The target is an HPF/RaiA family ribosome-associated protein from Skermanella.

Target sequence: MIKIEITLSTARLNADRAWDDQFDPVDYAHKLEGRLRPRLEHVVVRTTALGHDHNVDIILPDKAADRQDMTDMLARRIVEAVRSFHQEAPGTVSRLPPRRFQGTG

Starting nanobody binder, numbered sequentially: QVQLVESGGGSVQAGGSLRLSCAASGNRFGFIYVGWFRQGPGKEREGVASIDYLLDKTYYTDSVKGRFTISQDNAKNTIYLQMNSLKPEDTAMYFCAGKGFGSSYSSGLTDMQYWGRGTQVTVSS

Predicted structure:
């Protein structure tokens, strides 16, 4: 019924992180989606290396009443949940392997 | 009906400072991003500085790092760009822009949705 599609920019996700401490974008999206699903049943989270910005689509039913109020409520919940998850991400999300230093293996 | 209105542009000598303001109105949804873009004569529009509301981070293009600071006043629904140590190559029309949440039947991963009219910044040698 209500669908939420979150696309996270890989570049922005890791912008402040060292080359050997990069979040695995797939694991990030998976765990964020798991955090959101109890409250937002039809949420999909994915990452992209294409493009430079995040995107969030809130897709309401065609005949939904109070579309403005519903969108405002969902937007607030999404921002709060994503920010809370991001603060926990250093201890929660897996890292990409540092391939350049492992060139001998 | 979101409206973005820039102010604070003008002419300044190289090495000088300016502070741009962007007042947002009509935005009930909030933003995923807000930021400043600029377009110099005969050049493509480029991003300068932005606030990522999802990750609670700020970003700057390399040519302005250490000189420009983006900030916001949540109570006034206003975004600022403090520009220090200005150079002639900073001369451009500066635009405030935002990307919001939307009920969308097509998932666009494209540019900012809302744009101000711009404010001119001219830096002379």
């Amino acid at each position: 019924m209500i669908k939420i599609e979150i696309t996270l920019s890989t570049a922005r996700l890791n912008a402040d992180r060292a080359w050997d401490d990069q979040f695995d974008p797939v694991d990030y999206a998976h765990k964020l989606e798991g955090r959101l699903r109890p409250r937002l049943e039809h949420v999909v989270v994915r990452t992209t290396a294409l493009g430079h910005d995040h995107n969030v689509d809130i897709i309401l039913p065609d005949k939904a009443a109070d579309r403005q109020d519903m969108t405002d409520m969902l937007a607030r919940r999404i921002v709060e949940a994503v920010r809370s998850f991001h603060q926990e991400a250093p201890g929660t999300v897996s890292r990409l392997p540092p391939r350049r230093f492992q060139g001998t293996g | 009906q979101v409206q973005l209105v820039e102010s604070g542009g003008g002419s300044v000598q190289a090495g000088g400072s300016l502070r741009l303001s962007c007042a947002a109105s009509g935005n009930r949804f909030g933003f995923i991003y807000v930021g400043w873009f600029r377009q110099g004569p005969g050049k493509e529009r480029e991003g300068v500085a932005s606030i990522d509301y999802l990750l609670d981070k700020t970003y700057y293009t390399d040519s302005v790092k250490g000189r420009f600071t983006i900030s916001q006043d949540n109570a006034k629904n206003t975004i600022y760009l403090q520009m220090n140590s200005l150079k002639p190559e900073d001369t451009a029309m500066y635009f405030c822009a935002g990307k919001g949440f939307g009920s969308s039947y097509s998932s666009g991963l494209t540019d900012m949705q809302y744009w101000g009219r711009g404010t001119q910044v001219t830096v002379s040698s």

All structures and outcomes here are computed predictions, untested by experiment.

## Mutant 1

Binder Asp52 hydrogen-bonds to target His54, and Gly100 grazes target Val56. With Asp52 to Leu and Gly100 to Met, is predicted binding stronger or weaker?

Much weaker, so the starting design remains the current lead. No reliable complex emerges, but leucine's inability to make that hydrogen bond may contribute.

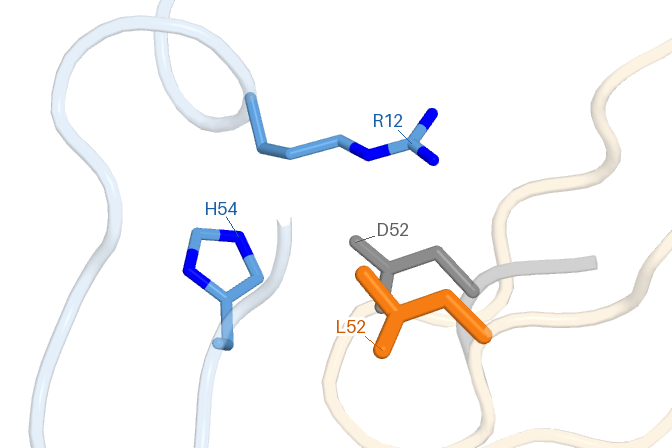
Asp52 to Leu, with the old side chain gray, the new orange, and target Arg12 and His54 blue. The close-ups each come from a single predicted structure, whose polar contacts are dashed; only those that persist from model to model count as bonds in the text.

## Mutant 2

Binder Gly30 has no steady contact, while Ser103 pairs backbones with target Ile58. Tighter or looser modelled binding after Gly30 to Arg and Ser103 to Val?

Tighter, making this the current lead. Val103 packs against target Leu60, and Arg30 brushes target Asp72. Binder Gly102 and Ser104 gain backbone hydrogen bonds to target Val56 and Leu60, suggesting better pairing along that strand.

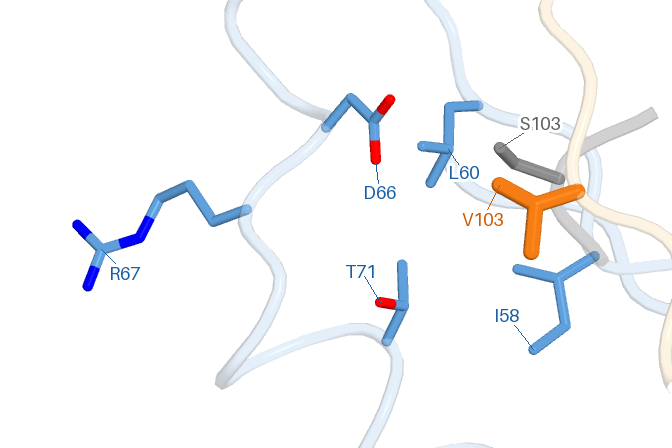
Ser103 to Val near target Ile58, Leu60 and Thr71.

## Mutant 3

Binder Leu55 touches target Arg12, Leu13, His54 and His86; Phe101 fits against target Val56, Ala75, Ile78 and Val79. What is the predicted consequence of Leu55 to Phe and Phe101 to Ser?

A steep decline. Phe55 adds target Leu8 and Tyr28, but Ser101 keeps only Val56, probably leaving a hydrophobic patch uncovered.

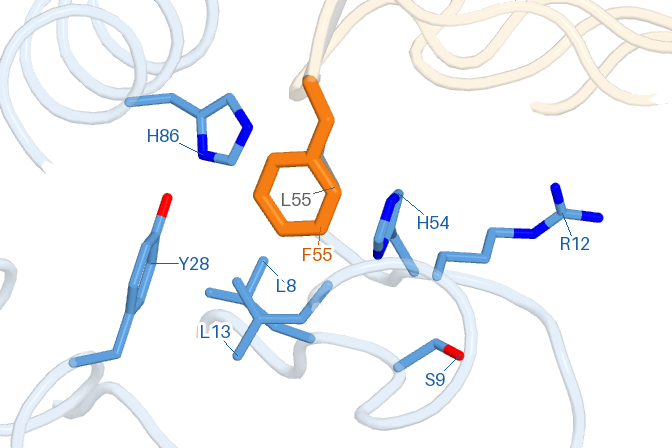
Leu55 to Phe among target Leu8, Leu13, Tyr28 and His86.

## Mutant 4

Binder Arg30 and Ser106 just reach target Asp72 and Ile59, respectively. Would Arg30 to Tyr and Ser106 to Met disrupt binding?

Yes, predicted binding suffers. Tyr30 meets target Ala75 and Arg76, and Met106 meets target Leu60 and Pro61. These gains don't explain the decline, though losing a positive charge near Asp72 might.

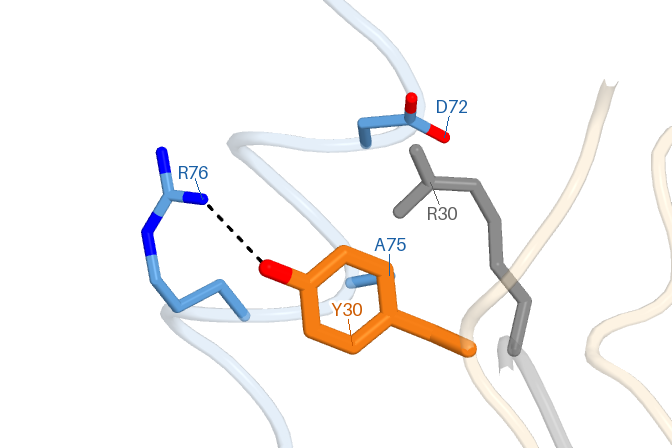
Arg30 to Tyr beside target Asp72, Ala75 and Arg76.

## Mutant 5

Binder Leu54 rests on target His54 and Val79, while Leu109 skims target Asp57. What would you expect Leu54 to Asn and Leu109 to Tyr to do to binding?

Probably weaken it greatly. The binder cannot be placed with confidence; polar asparagine may be a poor substitute beside hydrophobic Val79.

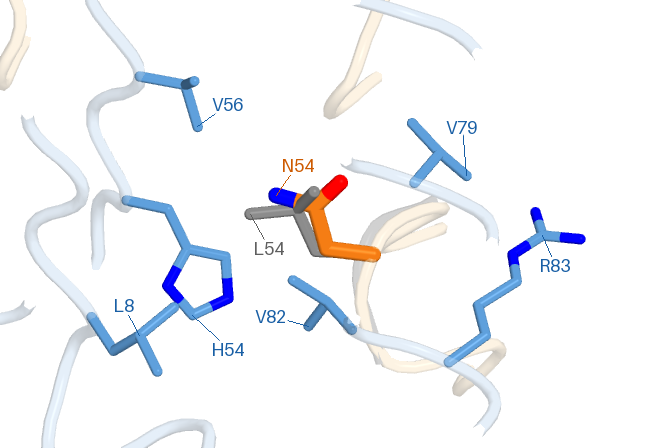
Leu54 to Asn, overlaid on the earlier pose, near target His54, Val56 and Val79.

## Mutant 6

Through their backbones, binder Tyr53 hydrogen-bonds to target Arg83, and Gly102 to target Val56 and Ile58. Binder Gln113 grazes target Asp53. Is predicted affinity lower or higher after Tyr53 to Ala, Gly102 to Tyr and Gln113 to Met?

Lower. The backbone bonds survive, Tyr102 leans on target Asp57, and Met113 has no steady partner. The contacts reveal no clear cause.

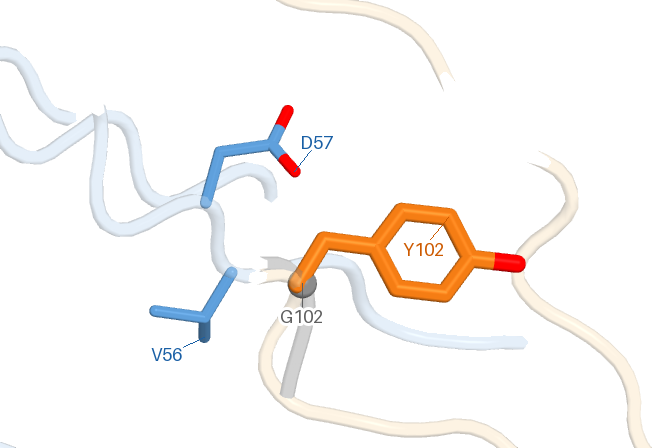
Gly102 to Tyr beside target Val56 and Asp57.

## Mutant 7

Binder Asp56 forms a salt bridge with target Arg83, and Ser104 pairs backbones with target Ile58 and Leu60. Which word fits predicted binding after Asp56 to Gln and Ser104 to Tyr: stronger or weaker?

Weaker. Tyr104 adds contacts with target Asp57 and Ile59, but Arg83 loses its salt bridge and its bond to binder Tyr53. Binder Tyr105 also loses contacts. These losses plausibly outweigh the gains.

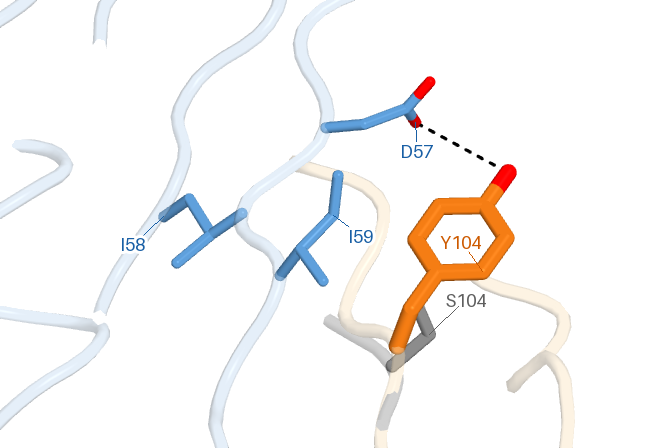
Ser104 to Tyr along target Asp57, Ile58 and Ile59.

## Mutant 8

Binder Leu55 and Tyr59 both touch target Arg12, while Ser106 brushes target Ile59. Tighter or looser computed binding after Leu55 to Asp, Tyr59 to Ile and Ser106 to Asn?

Far looser, with no dependable structure to inspect. Placing a charge in Leu55's partly hydrophobic site may be costly.

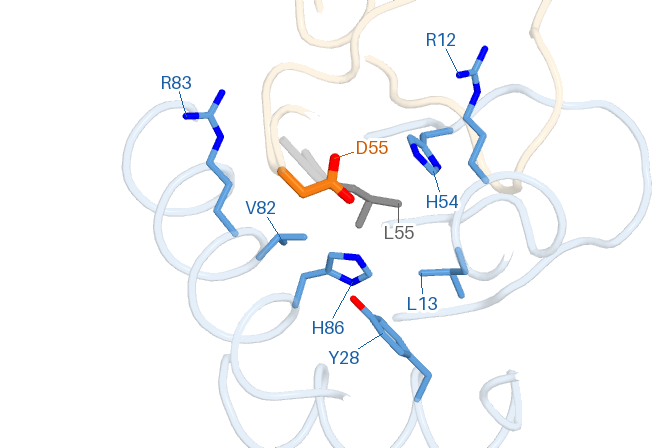
Leu55 to Asp, overlaid on the earlier pose, near target Arg12, Leu13 and His86.

## Mutant 9

Binder Asp52 and Leu55 both engage target His54, and Leu109 skims target Asp57. How would you sum up the predicted effect of Asp52 to Glu, Leu55 to Ile and Leu109 to Tyr?

A decline. Glu52 touches His54 without hydrogen-bonding, Ile55 retains only target His86, and Tyr109 stays peripheral. Length and branching seem to matter even when chemistry is conserved.

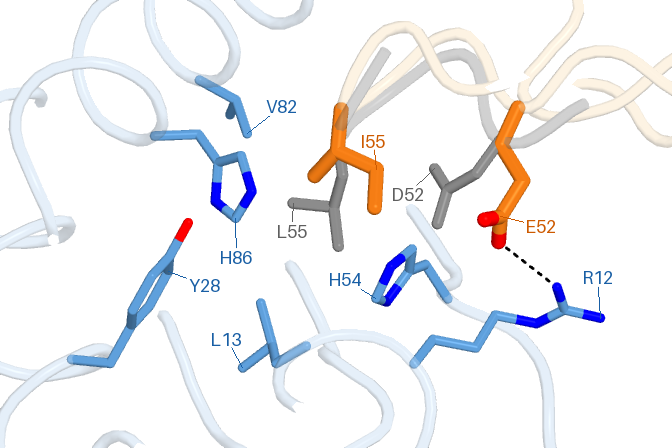
Leu55 to Ile and Asp52 to Glu near target Arg12, His54 and His86.

## Mutant 10

Binder Leu55 lies against target Leu13 and His86, Asp56 pairs with target Arg83, and Ser106 grazes target Ile59. Would Leu55 to Tyr, Asp56 to Leu and Ser106 to Pro disrupt binding?

Yes, severely, in the prediction. Tyr55 reaches target Tyr28 and Pro106 meets target Pro61, but Leu56 cannot keep the salt bridge. That loss, or aromatic bulk at 55, may be responsible.

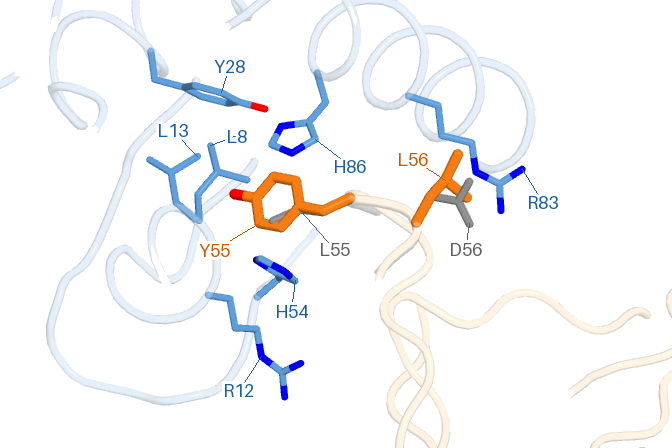
Leu55 to Tyr and Asp56 to Leu near target Tyr28, Arg83 and His86.

## Mutant 11

Binder Phe101 covers the patch around target Val56 and Ala75, and Val103 touches target Leu60. What should Phe101 to Trp and Val103 to Met do to predicted binding?

Weaken it. Trp101 keeps the same partners, Met103 trades Leu60 for target Thr71, and binder Leu54 loses target Val79. Larger side chains may unsettle the surrounding fit.

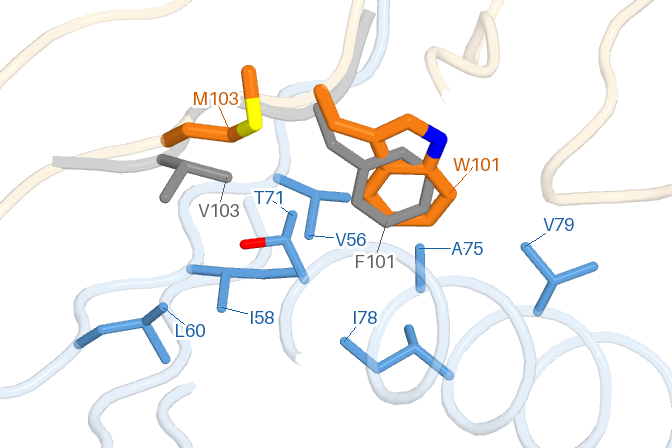
Phe101 to Trp and Val103 to Met near target Val56, Leu60, Thr71 and Ala75.

## Mutant 12

Binder Asp52 hydrogen-bonds to target His54, Tyr53 to target Arg83, and Gly102 to target Val56 and Ile58. Is modelled affinity lower or higher after Asp52 to Thr, Tyr53 to Leu and Gly102 to Ser?

Much lower, and the binder's placement is uncertain. Losing Asp52 is a plausible cause, since the other two bond through their backbones.

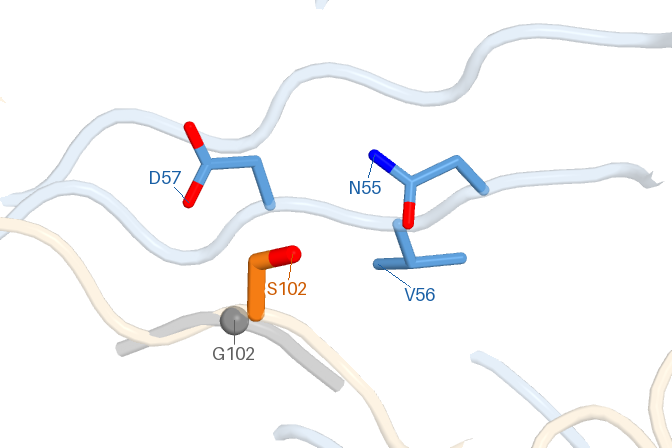
Gly102 to Ser beside target Asn55, Val56 and Asp57.

## Mutant 13

Binder Phe101 occupies the hydrophobic patch, Gly102 pairs with the target strand, and Ser106 brushes target Ile59. Stronger or weaker predicted binding with Phe101 to Ile, Gly102 to Arg and Ser106 to Pro?

Stronger, and this becomes the current lead. Ile101 packs against target Val56, Ile58 and Ala75, and Pro106 against target Pro61. Arg102 keeps the backbone bonds and adds a salt bridge to target Asp57. That charge pairing may help, though no change is tested alone.

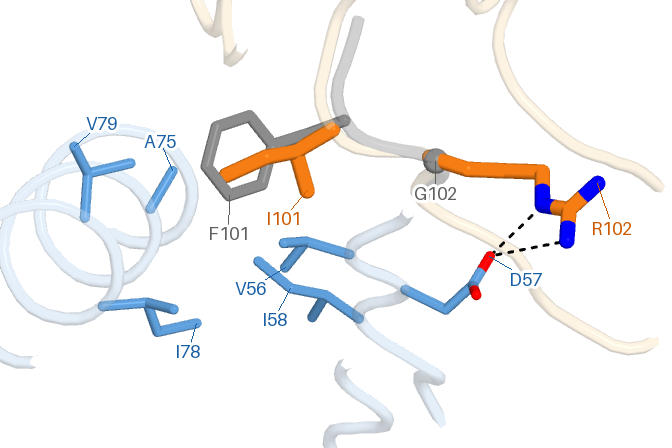
Phe101 to Ile and Gly102 to Arg near target Val56, Asp57, Ile58 and Ala75.

## Mutant 14

Binder Lys57 forms a salt bridge with target Asp16, and Pro106 rests on target Pro61. Tighter or looser predicted binding after Lys57 to Arg and Pro106 to Gln?

Looser. Arg57 keeps the bridge, but Gln106 loses contact, and binder Arg30 approaches like-charged target Arg76. Lost packing and repulsion could both contribute.

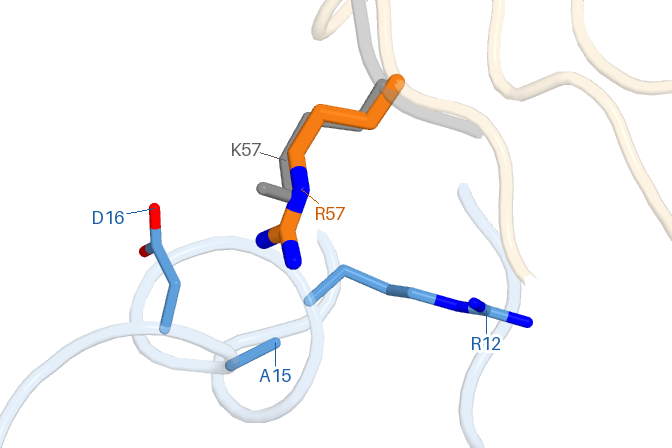
Lys57 to Arg near target Arg12, Ala15 and Asp16.

## Mutant 15

Binder Arg28 touches target Asp72, Ile32 lies along target His54, Asn55 and Val56, and Ser107 grazes target Lys63. In brief, what is predicted for binding after Arg28 to Leu, Ile32 to Tyr and Ser107 to Lys?

A large decline. Tyr32 adds a hydrogen bond to target His54's backbone, but Leu28 and Lys107 lack steady partners. Binder Leu54 loses contacts with target Val56 and Arg83, perhaps displaced by the bulkier tyrosine.

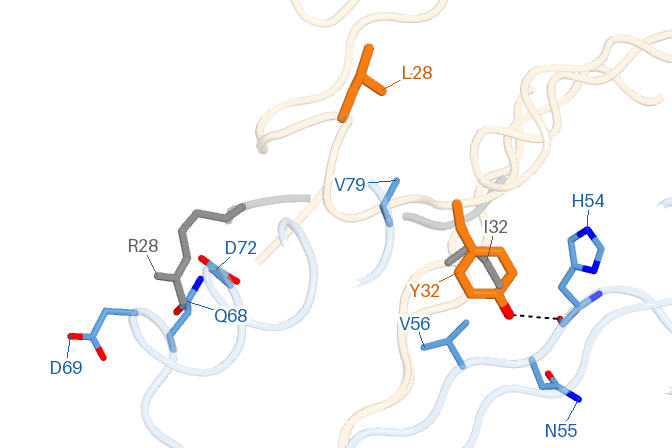
Ile32 to Tyr and Arg28 to Leu near target His54, Val56 and Asp72.

## Mutant 16

In the current lead, Phe29 has no steady contact and Met112 just reaches target Asn55. Would Phe29 to Ser and Met112 to Phe disrupt binding?

No, predicted binding improves, and both changes are kept. Ser29 meets target Arg76, binder Arg102 gains target Asn55, and Phe112 makes no lasting contact. A small polar residue may suit the charged surface near position 29, though either change could be responsible.

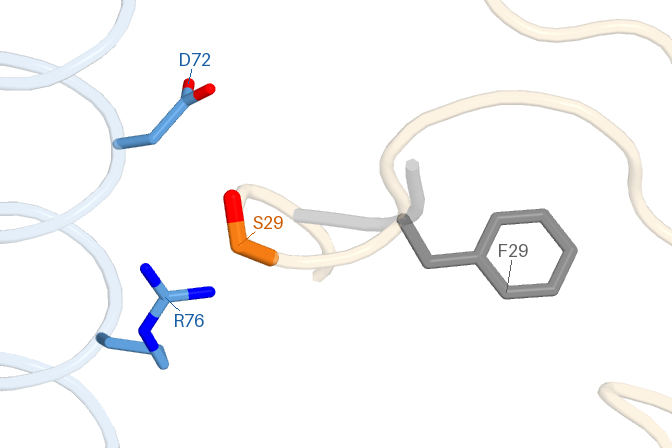
Phe29 to Ser near target Asp72 and Arg76, with the old binder overlaid on the new pose.

## Which design comes out best?

Mutant 16, which also carries the changes of mutants 2 and 13, is predicted to bind far better than the start.

Final sequence: QVQLVESGGGSVQAGGSLRLSCAASGNRSRFIYVGWFRQGPGKEREGVASIDYLLDKTYYTDSVKGRFTISQDNAKNTIYLQMNSLKPEDTAMYFCAGKGIRVSYPSGLTDFQYWGRGTQVTVSS

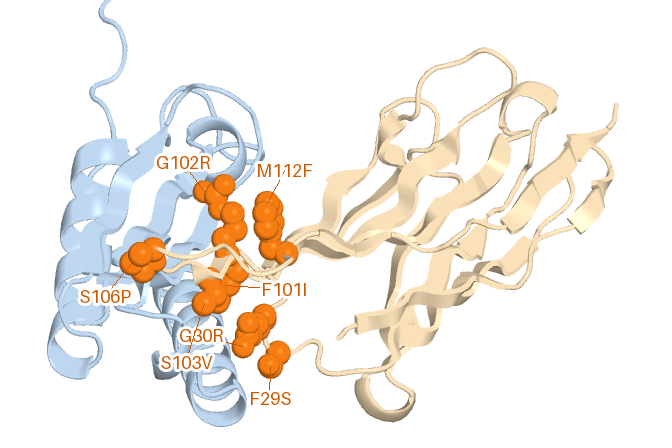
The final complex, target pale blue and binder pale orange, with changed side chains as orange spheres.

## What does this target want from a binder?

The predictions favor a CDR3 loop whose residues 102 and 104 pair backbones with target Val56, Ile58 and Leu60. Around these bonds, they favor moderately sized hydrophobic side chains at binder 101 and 103, arginine at 102 facing target Asp57, and proline at 106 against target Pro61.

In CDR2, they favor keeping Asp52 for target His54, leucines at 54 and 55 for packing, and Asp56 near target Arg83. In CDR1, they favor a small polar residue at 29 and arginine at 30, which ends up forming salt bridges with target Asp66 and Asp72.

Because changes came in groups, each preference is an inference. The predictions discourage replacing binder Asp52 or Leu55, putting polar residues at 54 or 101, and adding bulk at 32, 101 or 103. Extra contacts alone do not ensure better predicted binding.